# Shaping a minibinder for a Pseudomonas acetyltransferase

The surface this binder covers, on a GNAT family N-acetyltransferase from Pseudomonas, comprises a short helix, neighbouring strands and the loops around them. It mixes hydrophobic side chains with charges of both signs.

Target sequence: MSHDALACEHWVESLKDGSHVLVRPLRPEDREREVEFIRSLSPETRHFFCTIKEVSPTLLDHRMKVDYKTKMAYVALVYRDGELVEIGISRYAAAEDAGVCEFAVTLADGWDEPGLGEVLLRHLIDSAHDNGCKRMCSIDAVANLRMQRQARELRFSGR

Starting binder, 84 residues: GLSHEFDPEEDLRQLLIIAGLIRFGFPYRAKERLAMLFPDGSSRVIDEIFRKAREAARLRSARARRRALERLRDEAEEMLLAEQ

Co-folded model of the target and the binder:
């Protein structure tokens, strides 16, 4: 699938609580949405994010730079007061080892209960697989406080 | 002025964490964290600091890595001030 075709794809996903969210690849137009999303995260959700209230241009450039092949991201959007608002993002980047990708899923508070993380991760895994990723590793799975609180019995490779 | 207040002890701690992320196979997250540590850094300066952090992370001795990161901390301060 070409970069242009992939960038135009979108899905309306129904979550466990009956809510509907728009999921699609990250686009350059999401730049301000990404800033607002990062700023809206609670300190607990921002475990691996800086707590700086100002999102630097360099950090934002790093996060917005996707080629839909070796670096990919999916955003979840909802309408709120007539505007599209980012409420979650999944992303991967190719690691140094061939066929290995690092990945992350970040959700706005309250969106983990309806299963948004699973939806964003499914889209991400499908894309990673199509682009040659054979193994995915996440520092978020090791250090994610929400995952630790919800799935204490789980053991992951890379712990 | 710069948003980042230079703190030699804390900056070294953060660079050690960044090098650890690189060593454990998370270079993307490591670069993200570096950009957060030095929010006044341009992409060019952050890329150069990150390249040096990767070089330090490849050193086999923990003592050598720490010494290299101490030097990098001081170099990063100079680069950031010069860009100001």

The binder's second helix lies against Leu59, His62 and Arg63 of the target helix. Its first end and the preceding loop approach the target's Lys71, Glu96, Glu102 and Ile139, while the binder's third helix meets the target's Thr58.

All structures and changes in binding here are computed from modelled interfaces, and none is measured. Each step makes one or more swaps in the current lead, the best design so far, and is compared with it.

## Step 1: K31E

The binder's Lys31, in its second helix, rests against the target's His62. Reversing its charge is predicted to boost binding, and K31E enters the lead. Glu31 keeps that contact, and the binder's Glu32 now reaches the target's Leu59. An acid may suit the vicinity of the target's Arg63 better, although Glu31 forms no salt bridge.

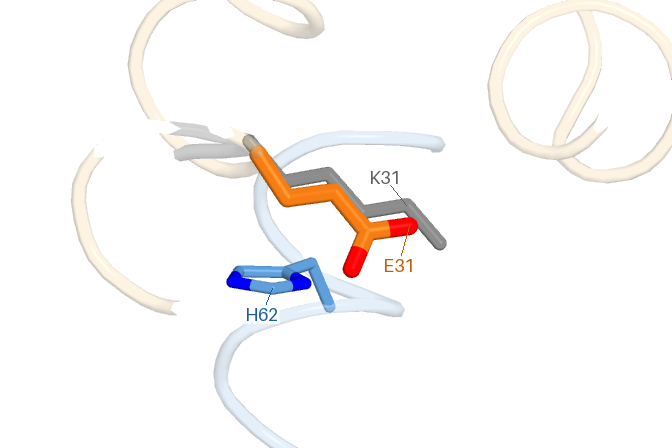
K31E beside His62, with the old side chain in gray, the new one in orange and target residues in blue. Dashes in these pictures mark polar contacts in a single prediction; some don't hold up in repeat predictions, and the text doesn't count them.

## Step 2: P27R, Y28H and S43A

The binder's Pro27 grazes the target's Ala95 and Glu102, and its Ser43 grazes Thr58 and Asp61. Its Tyr28 packs against the target's His62, Lys71 and Ala93, with a backbone hydrogen bond to Glu102. Together the swaps are predicted to be severely damaging and are dropped. No reliable bound arrangement emerges, and no single swap can be blamed.

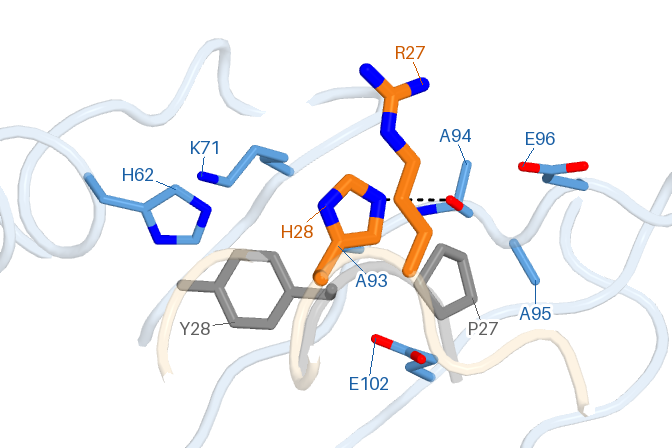
Y28H and P27R near the target's His62, Lys71, Ala93, Glu96 and Glu102.

## Step 3: E31H

The binder's Glu31 leans on the target's His62. Histidine here underperforms in silico, so glutamate stays. His31 touches the same partner, leaving the contacts uninformative, though losing the negative charge may matter.

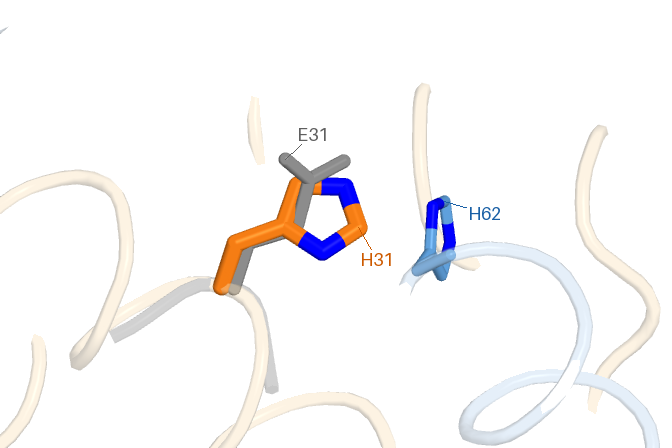
E31H next to the target's His62.

## Step 4: Y28H

This swap alone shrinks the binder's Tyr28, which spans the target's His62, Lys71 and Ala93. The variant is predicted to bind worse and is set aside, though the drop is milder than in step 2. His28 retains Lys71 and Ala93 but loses His62 and the backbone bond to Glu102, despite new binder contacts around the target's Ala95 and Glu96. Histidine probably gives up the larger ring's reach without supplying a strong charge pairing.

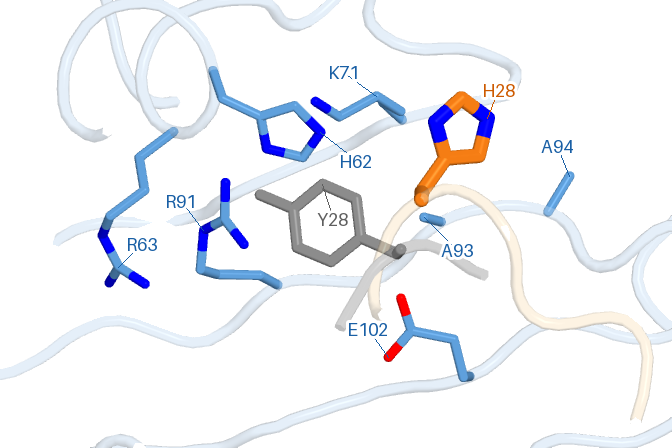
Y28H among the target's His62, Lys71, Arg91, Ala93 and Glu102.

## Step 5: F24R, E31Y and S43A

The binder's Phe24, in the first helix, has no lasting target contact. Its Glu31 touches the target's His62, and its Ser43, in the third helix, skims Thr58 and Asp61. The combination ranks higher and becomes the current lead. Arg24 brushes the target's Ile139, Tyr31 packs against His62, and the backbone of Ala43 hydrogen-bonds to Thr58. The credit cannot be divided, but position 31 evidently need not be acidic.

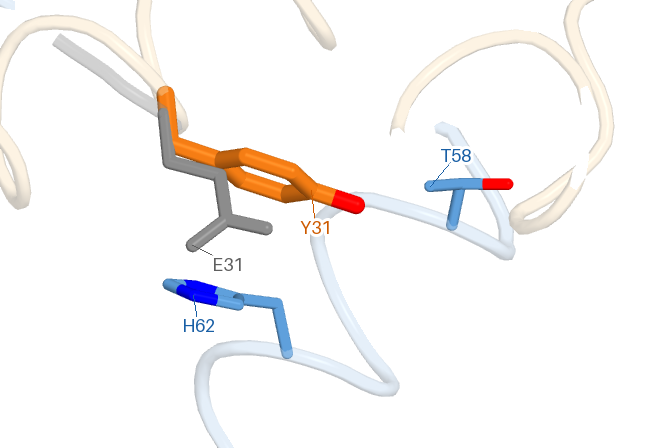
E31Y with the target's Thr58 and His62.

## Step 6: Y28D

In this lead, the binder's Tyr28 contacts the target's His62, Lys71 and Ala93 and hydrogen-bonds to Arg91 and, through its backbone, Glu102. Aspartate is predicted to be advantageous and is carried forward. Asp28 forms a salt bridge with Lys71 and a hydrogen bond to His62, while keeping Ala93 and the backbone bond. These polar pairings apparently outweigh both the lost ring and the like charge of nearby Glu102.

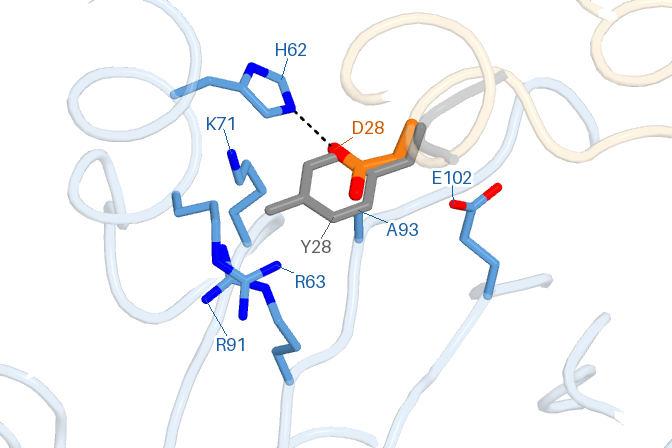
Y28D amid the target's His62, Lys71, Arg91, Ala93 and Glu102.

## Step 7: E32M

The binder's Glu32, in the second helix, forms a salt bridge with the target's Arg63 and packs against Phe48 and Leu59. Methionine is predicted to diminish binding sharply and is rejected. The model cannot place this variant with confidence. Methionine offers hydrophobic packing but no charge, so losing the pairing with Arg63 is a plausible cause.

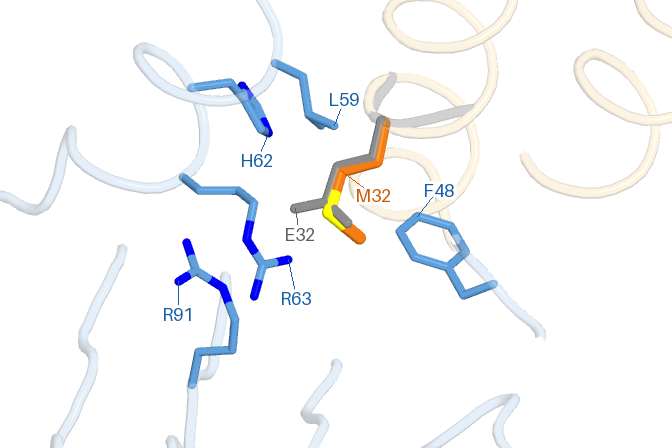
E32M laid onto the earlier design's pose, near the target's Phe48, Leu59, His62 and Arg63.

## Step 8: F26D

From the loop before the second helix, the binder's Phe26 lies across the target's Glu102, Cys137, Ser138 and Ile139. With aspartate, the design ranks far lower, and Phe26 remains. Asp26 still touches Glu102 and Ile139 but loses the other two. The likely cost is twofold: a largely nonpolar patch loses its cover, and an acid sits beside Glu102.

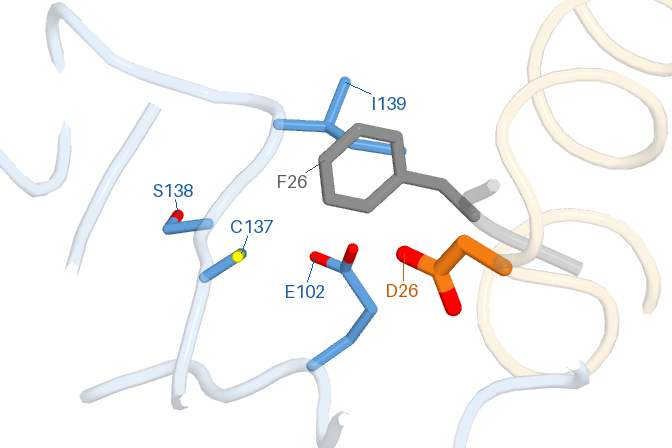
F26D against the target's Glu102, Cys137, Ser138 and Ile139.

## Step 9: P27Y

The binder's Pro27, at the start of the second helix, makes only glancing contact with the target's Glu102. Tyrosine is predicted to be tolerated, with no real gain, and the lead is unchanged. Tyr27 packs against the target's Glu96 and hydrogen-bonds to it. Such a bond may earn little if it merely replaces one to water.

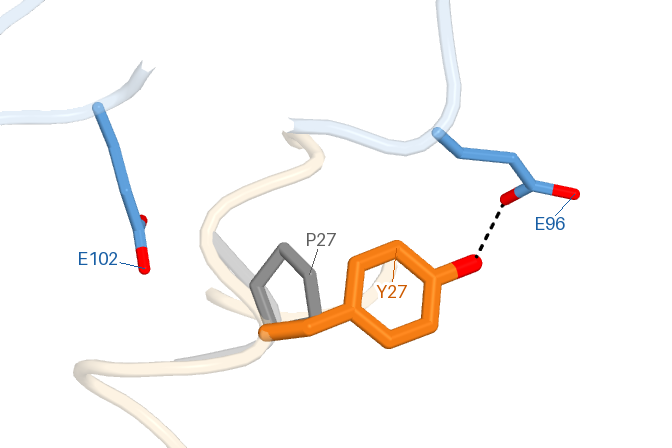
P27Y near the target's Glu96 and Glu102.

## Step 10: P27H

Histidine now replaces the same lightly engaged binder proline beside the target's Glu102. Predicted binding is about the same, so Pro27 stays. His27 only skims the target's Glu96 and Glu102, apparently trading one marginal contact for another.

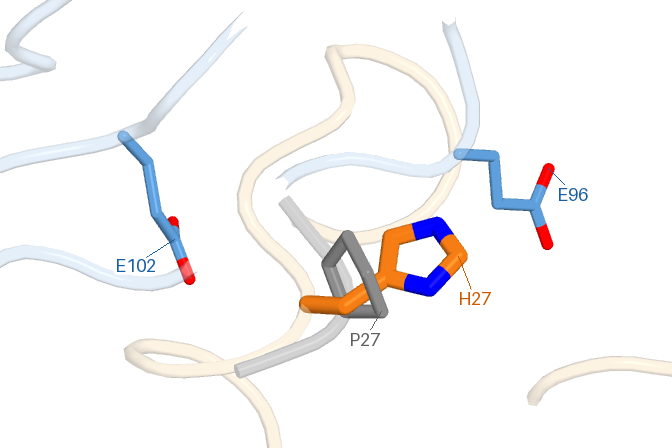
P27H with the target's Glu96 and Glu102.

## Step 11: R24W, P27T and E32D

The binder's Arg24 and Pro27 brush the target's Ile139 and Glu102, respectively, while its Glu32 pairs with Arg63 and touches Phe48 and Leu59. The set ranks level with the current lead and is not adopted. Trp24 finds no stable partner, and Thr27 grazes the target's Glu96. Asp32 loses Phe48 but keeps Leu59 and the Arg63 salt bridge, adding a hydrogen bond to His62. Either acid seems able to serve, although the companion swaps could mask a difference.

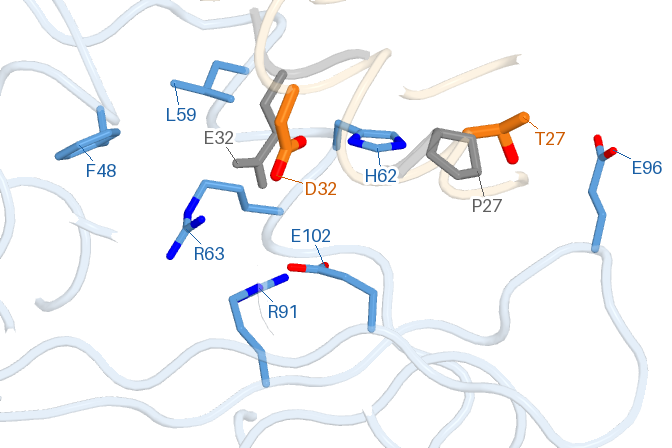
E32D and P27T with the target's Leu59, His62, Arg63, Glu96 and Glu102.

## Step 12: A35D

The binder's Ala35, farther along the second helix, sits against the target's Leu59. Aspartate underperforms badly in silico and is discarded. Asp35 leaves Leu59, touching the target's Thr58 and hydrogen-bonding to Ser56. Elsewhere, salt bridges from the binder's Asp28 and Arg29 to the target's Lys71 and Asp140 disappear. A larger, charged group probably fits poorly against the leucine and shifts the helix.

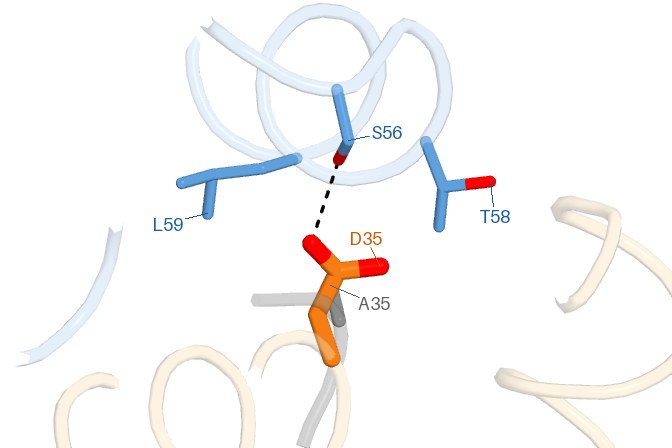
A35D beside the target's Ser56, Thr58 and Leu59.

## Step 13: P27R

Arginine is tried alone in place of the binder's Pro27, which still just brushes the target's Glu102. This design outperforms the current lead in silico and replaces it. Arg27 packs against the target's Glu96 and forms a salt bridge with it, while the binder's Arg54 gives up its own bridge to that residue. A long, positive side chain seems to offer Glu96 what tyrosine, histidine and threonine do not. The same swap is part of the poorly ranked set in step 2, which shows how little a group's result says about each member.

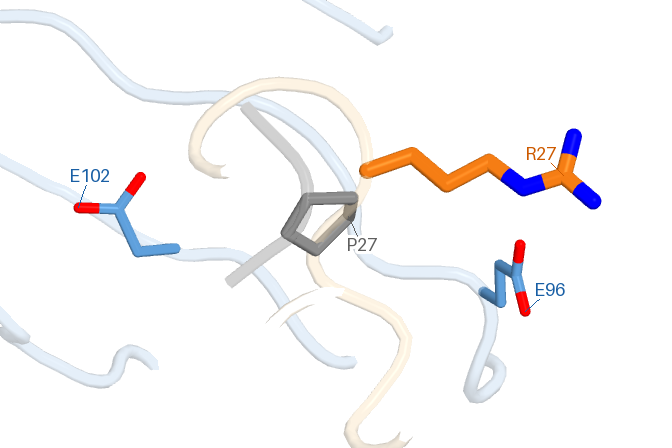
P27R alongside the target's Glu96 and Glu102.

## Step 14: G25N

The binder's Gly25, in the loop next to Phe26, makes a backbone-to-backbone hydrogen bond with the target's Glu96. Asparagine is predicted to be highly damaging, and glycine is kept. No dependable model of the complex results. The loop may need glycine's backbone freedom, or there may be no room for a side chain.

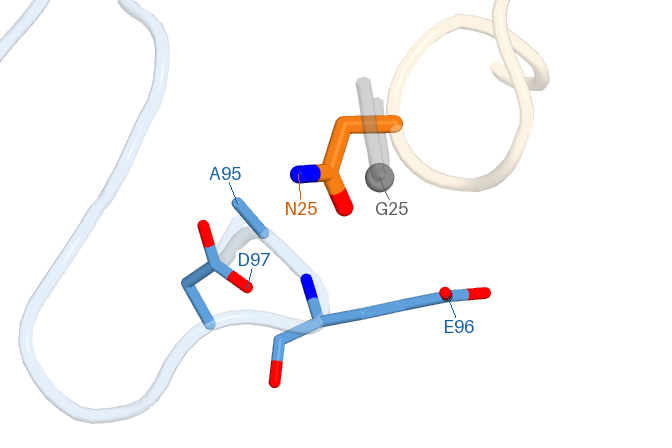
G25N laid onto the earlier design's pose, by the target's Ala95, Glu96 and Asp97.

## Step 15: D28T

The binder's Asp28 hydrogen-bonds to the target's His62, pairs with Lys71 and touches Ala93. With threonine, the binder is predicted to bind much worse, so Asp28 stays. Thr28 makes only a backbone hydrogen bond to the target's Glu102, and the binder's Gly25 loses its bond to Glu96. Threonine has neither aspartate's charge nor tyrosine's reach, which probably leaves it unable to link His62 and Lys71.

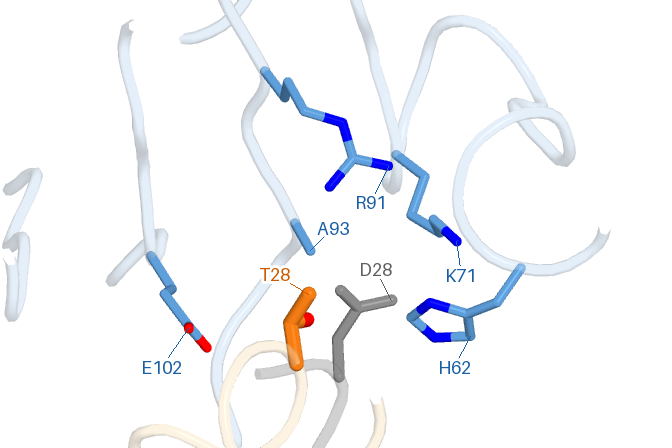
D28T among the target's His62, Lys71, Arg91, Ala93 and Glu102.

## Step 16: A35M

The binder's Ala35, resting on the target's Leu59, becomes a long hydrophobic residue. The swap is predicted to diminish binding greatly and is not retained. Met35 touches the target's Thr58, Leu59 and His62, but backbone hydrogen bonds from the binder's Asp28 to His62 and Ala43 to Thr58 are lost. Taken with A35D, this suggests a tight spot where extra bulk displaces neighbouring contacts, whether charged or not.

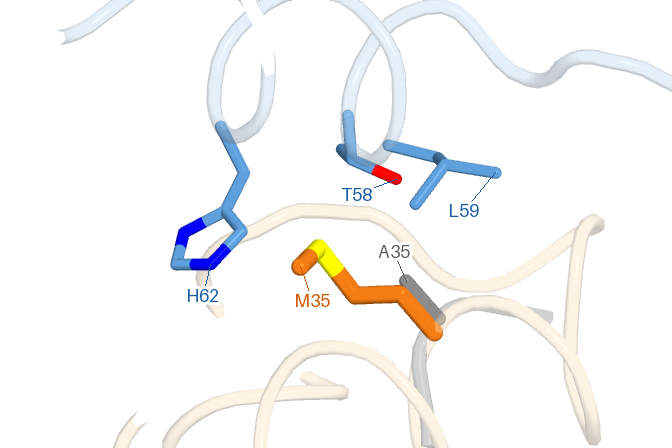
A35M against the target's Thr58, Leu59 and His62.

## Step 17: E32Y

The binder's Glu32 touches the target's Leu59 and holds its salt bridge to Arg63. Tyrosine ranks far lower, leaving the lead as it is. Tyr32 packs against Leu59, His62 and Arg63 and hydrogen-bonds to the target's Arg91, but the salt bridge is gone, as is the bond between the binder's Gly25 and the target's Glu96. As with methionine, a neutral side chain appears to be a poor substitute for the acid.

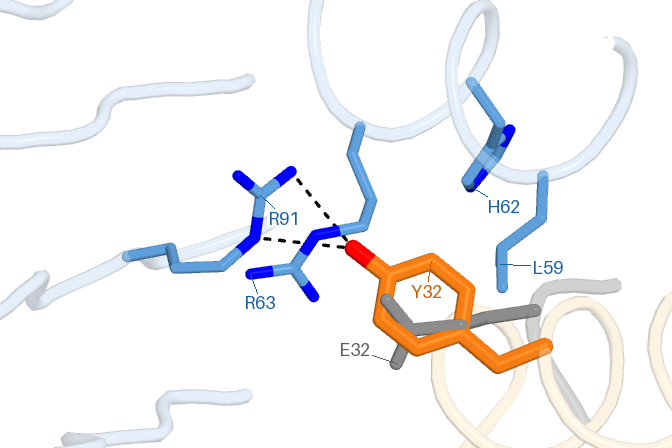
E32Y with the target's Leu59, His62, Arg63 and Arg91.

## The resulting design

The best design overall comes from step 13 and carries F24R, P27R, Y28D, K31Y and S43A relative to the start. It is predicted to bind far better than the starting binder, with a confidently modelled interface.

Final sequence: GLSHEFDPEEDLRQLLIIAGLIRRGFRDRAYERLAMLFPDGSARVIDEIFRKAREAARLRSARARRRALERLRDEAEEMLLAEQ

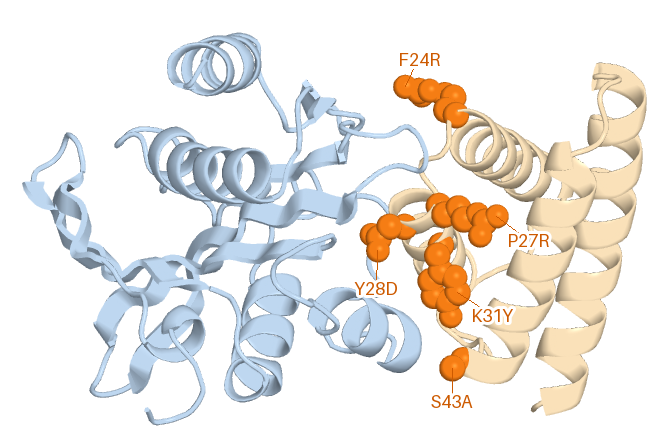
The whole final complex, with the target in pale blue, the binder in pale orange and side chains that differ from the start as orange spheres.

## What this target wants

The predictions favor matched charges along the binder's second helix: arginine at 27 for the target's Glu96, aspartate at 28 for Lys71 and His62, and an acid at 32 for Arg63. They also favor keeping the binder's Gly25 for close backbone contact with the target's Glu96, Phe26 over Cys137 and Ile139, and a small Ala35 against Leu59.

Tyr31 against the target's His62 and Ala43 by its Thr58 belong to a favorable set but are never tested alone. The binder's Arg29, paired with the target's Glu102, and Met36, against Phe48, Phe49 and Leu59, also support the modelled interface, though neither is varied.

The predictions argue against asparagine at binder position 25, an acid at 26, histidine or threonine at 28, neutral replacements at 32 and added bulk at 35. On this surface, extra contact appears to be a poor trade when it costs a salt bridge or a close backbone fit.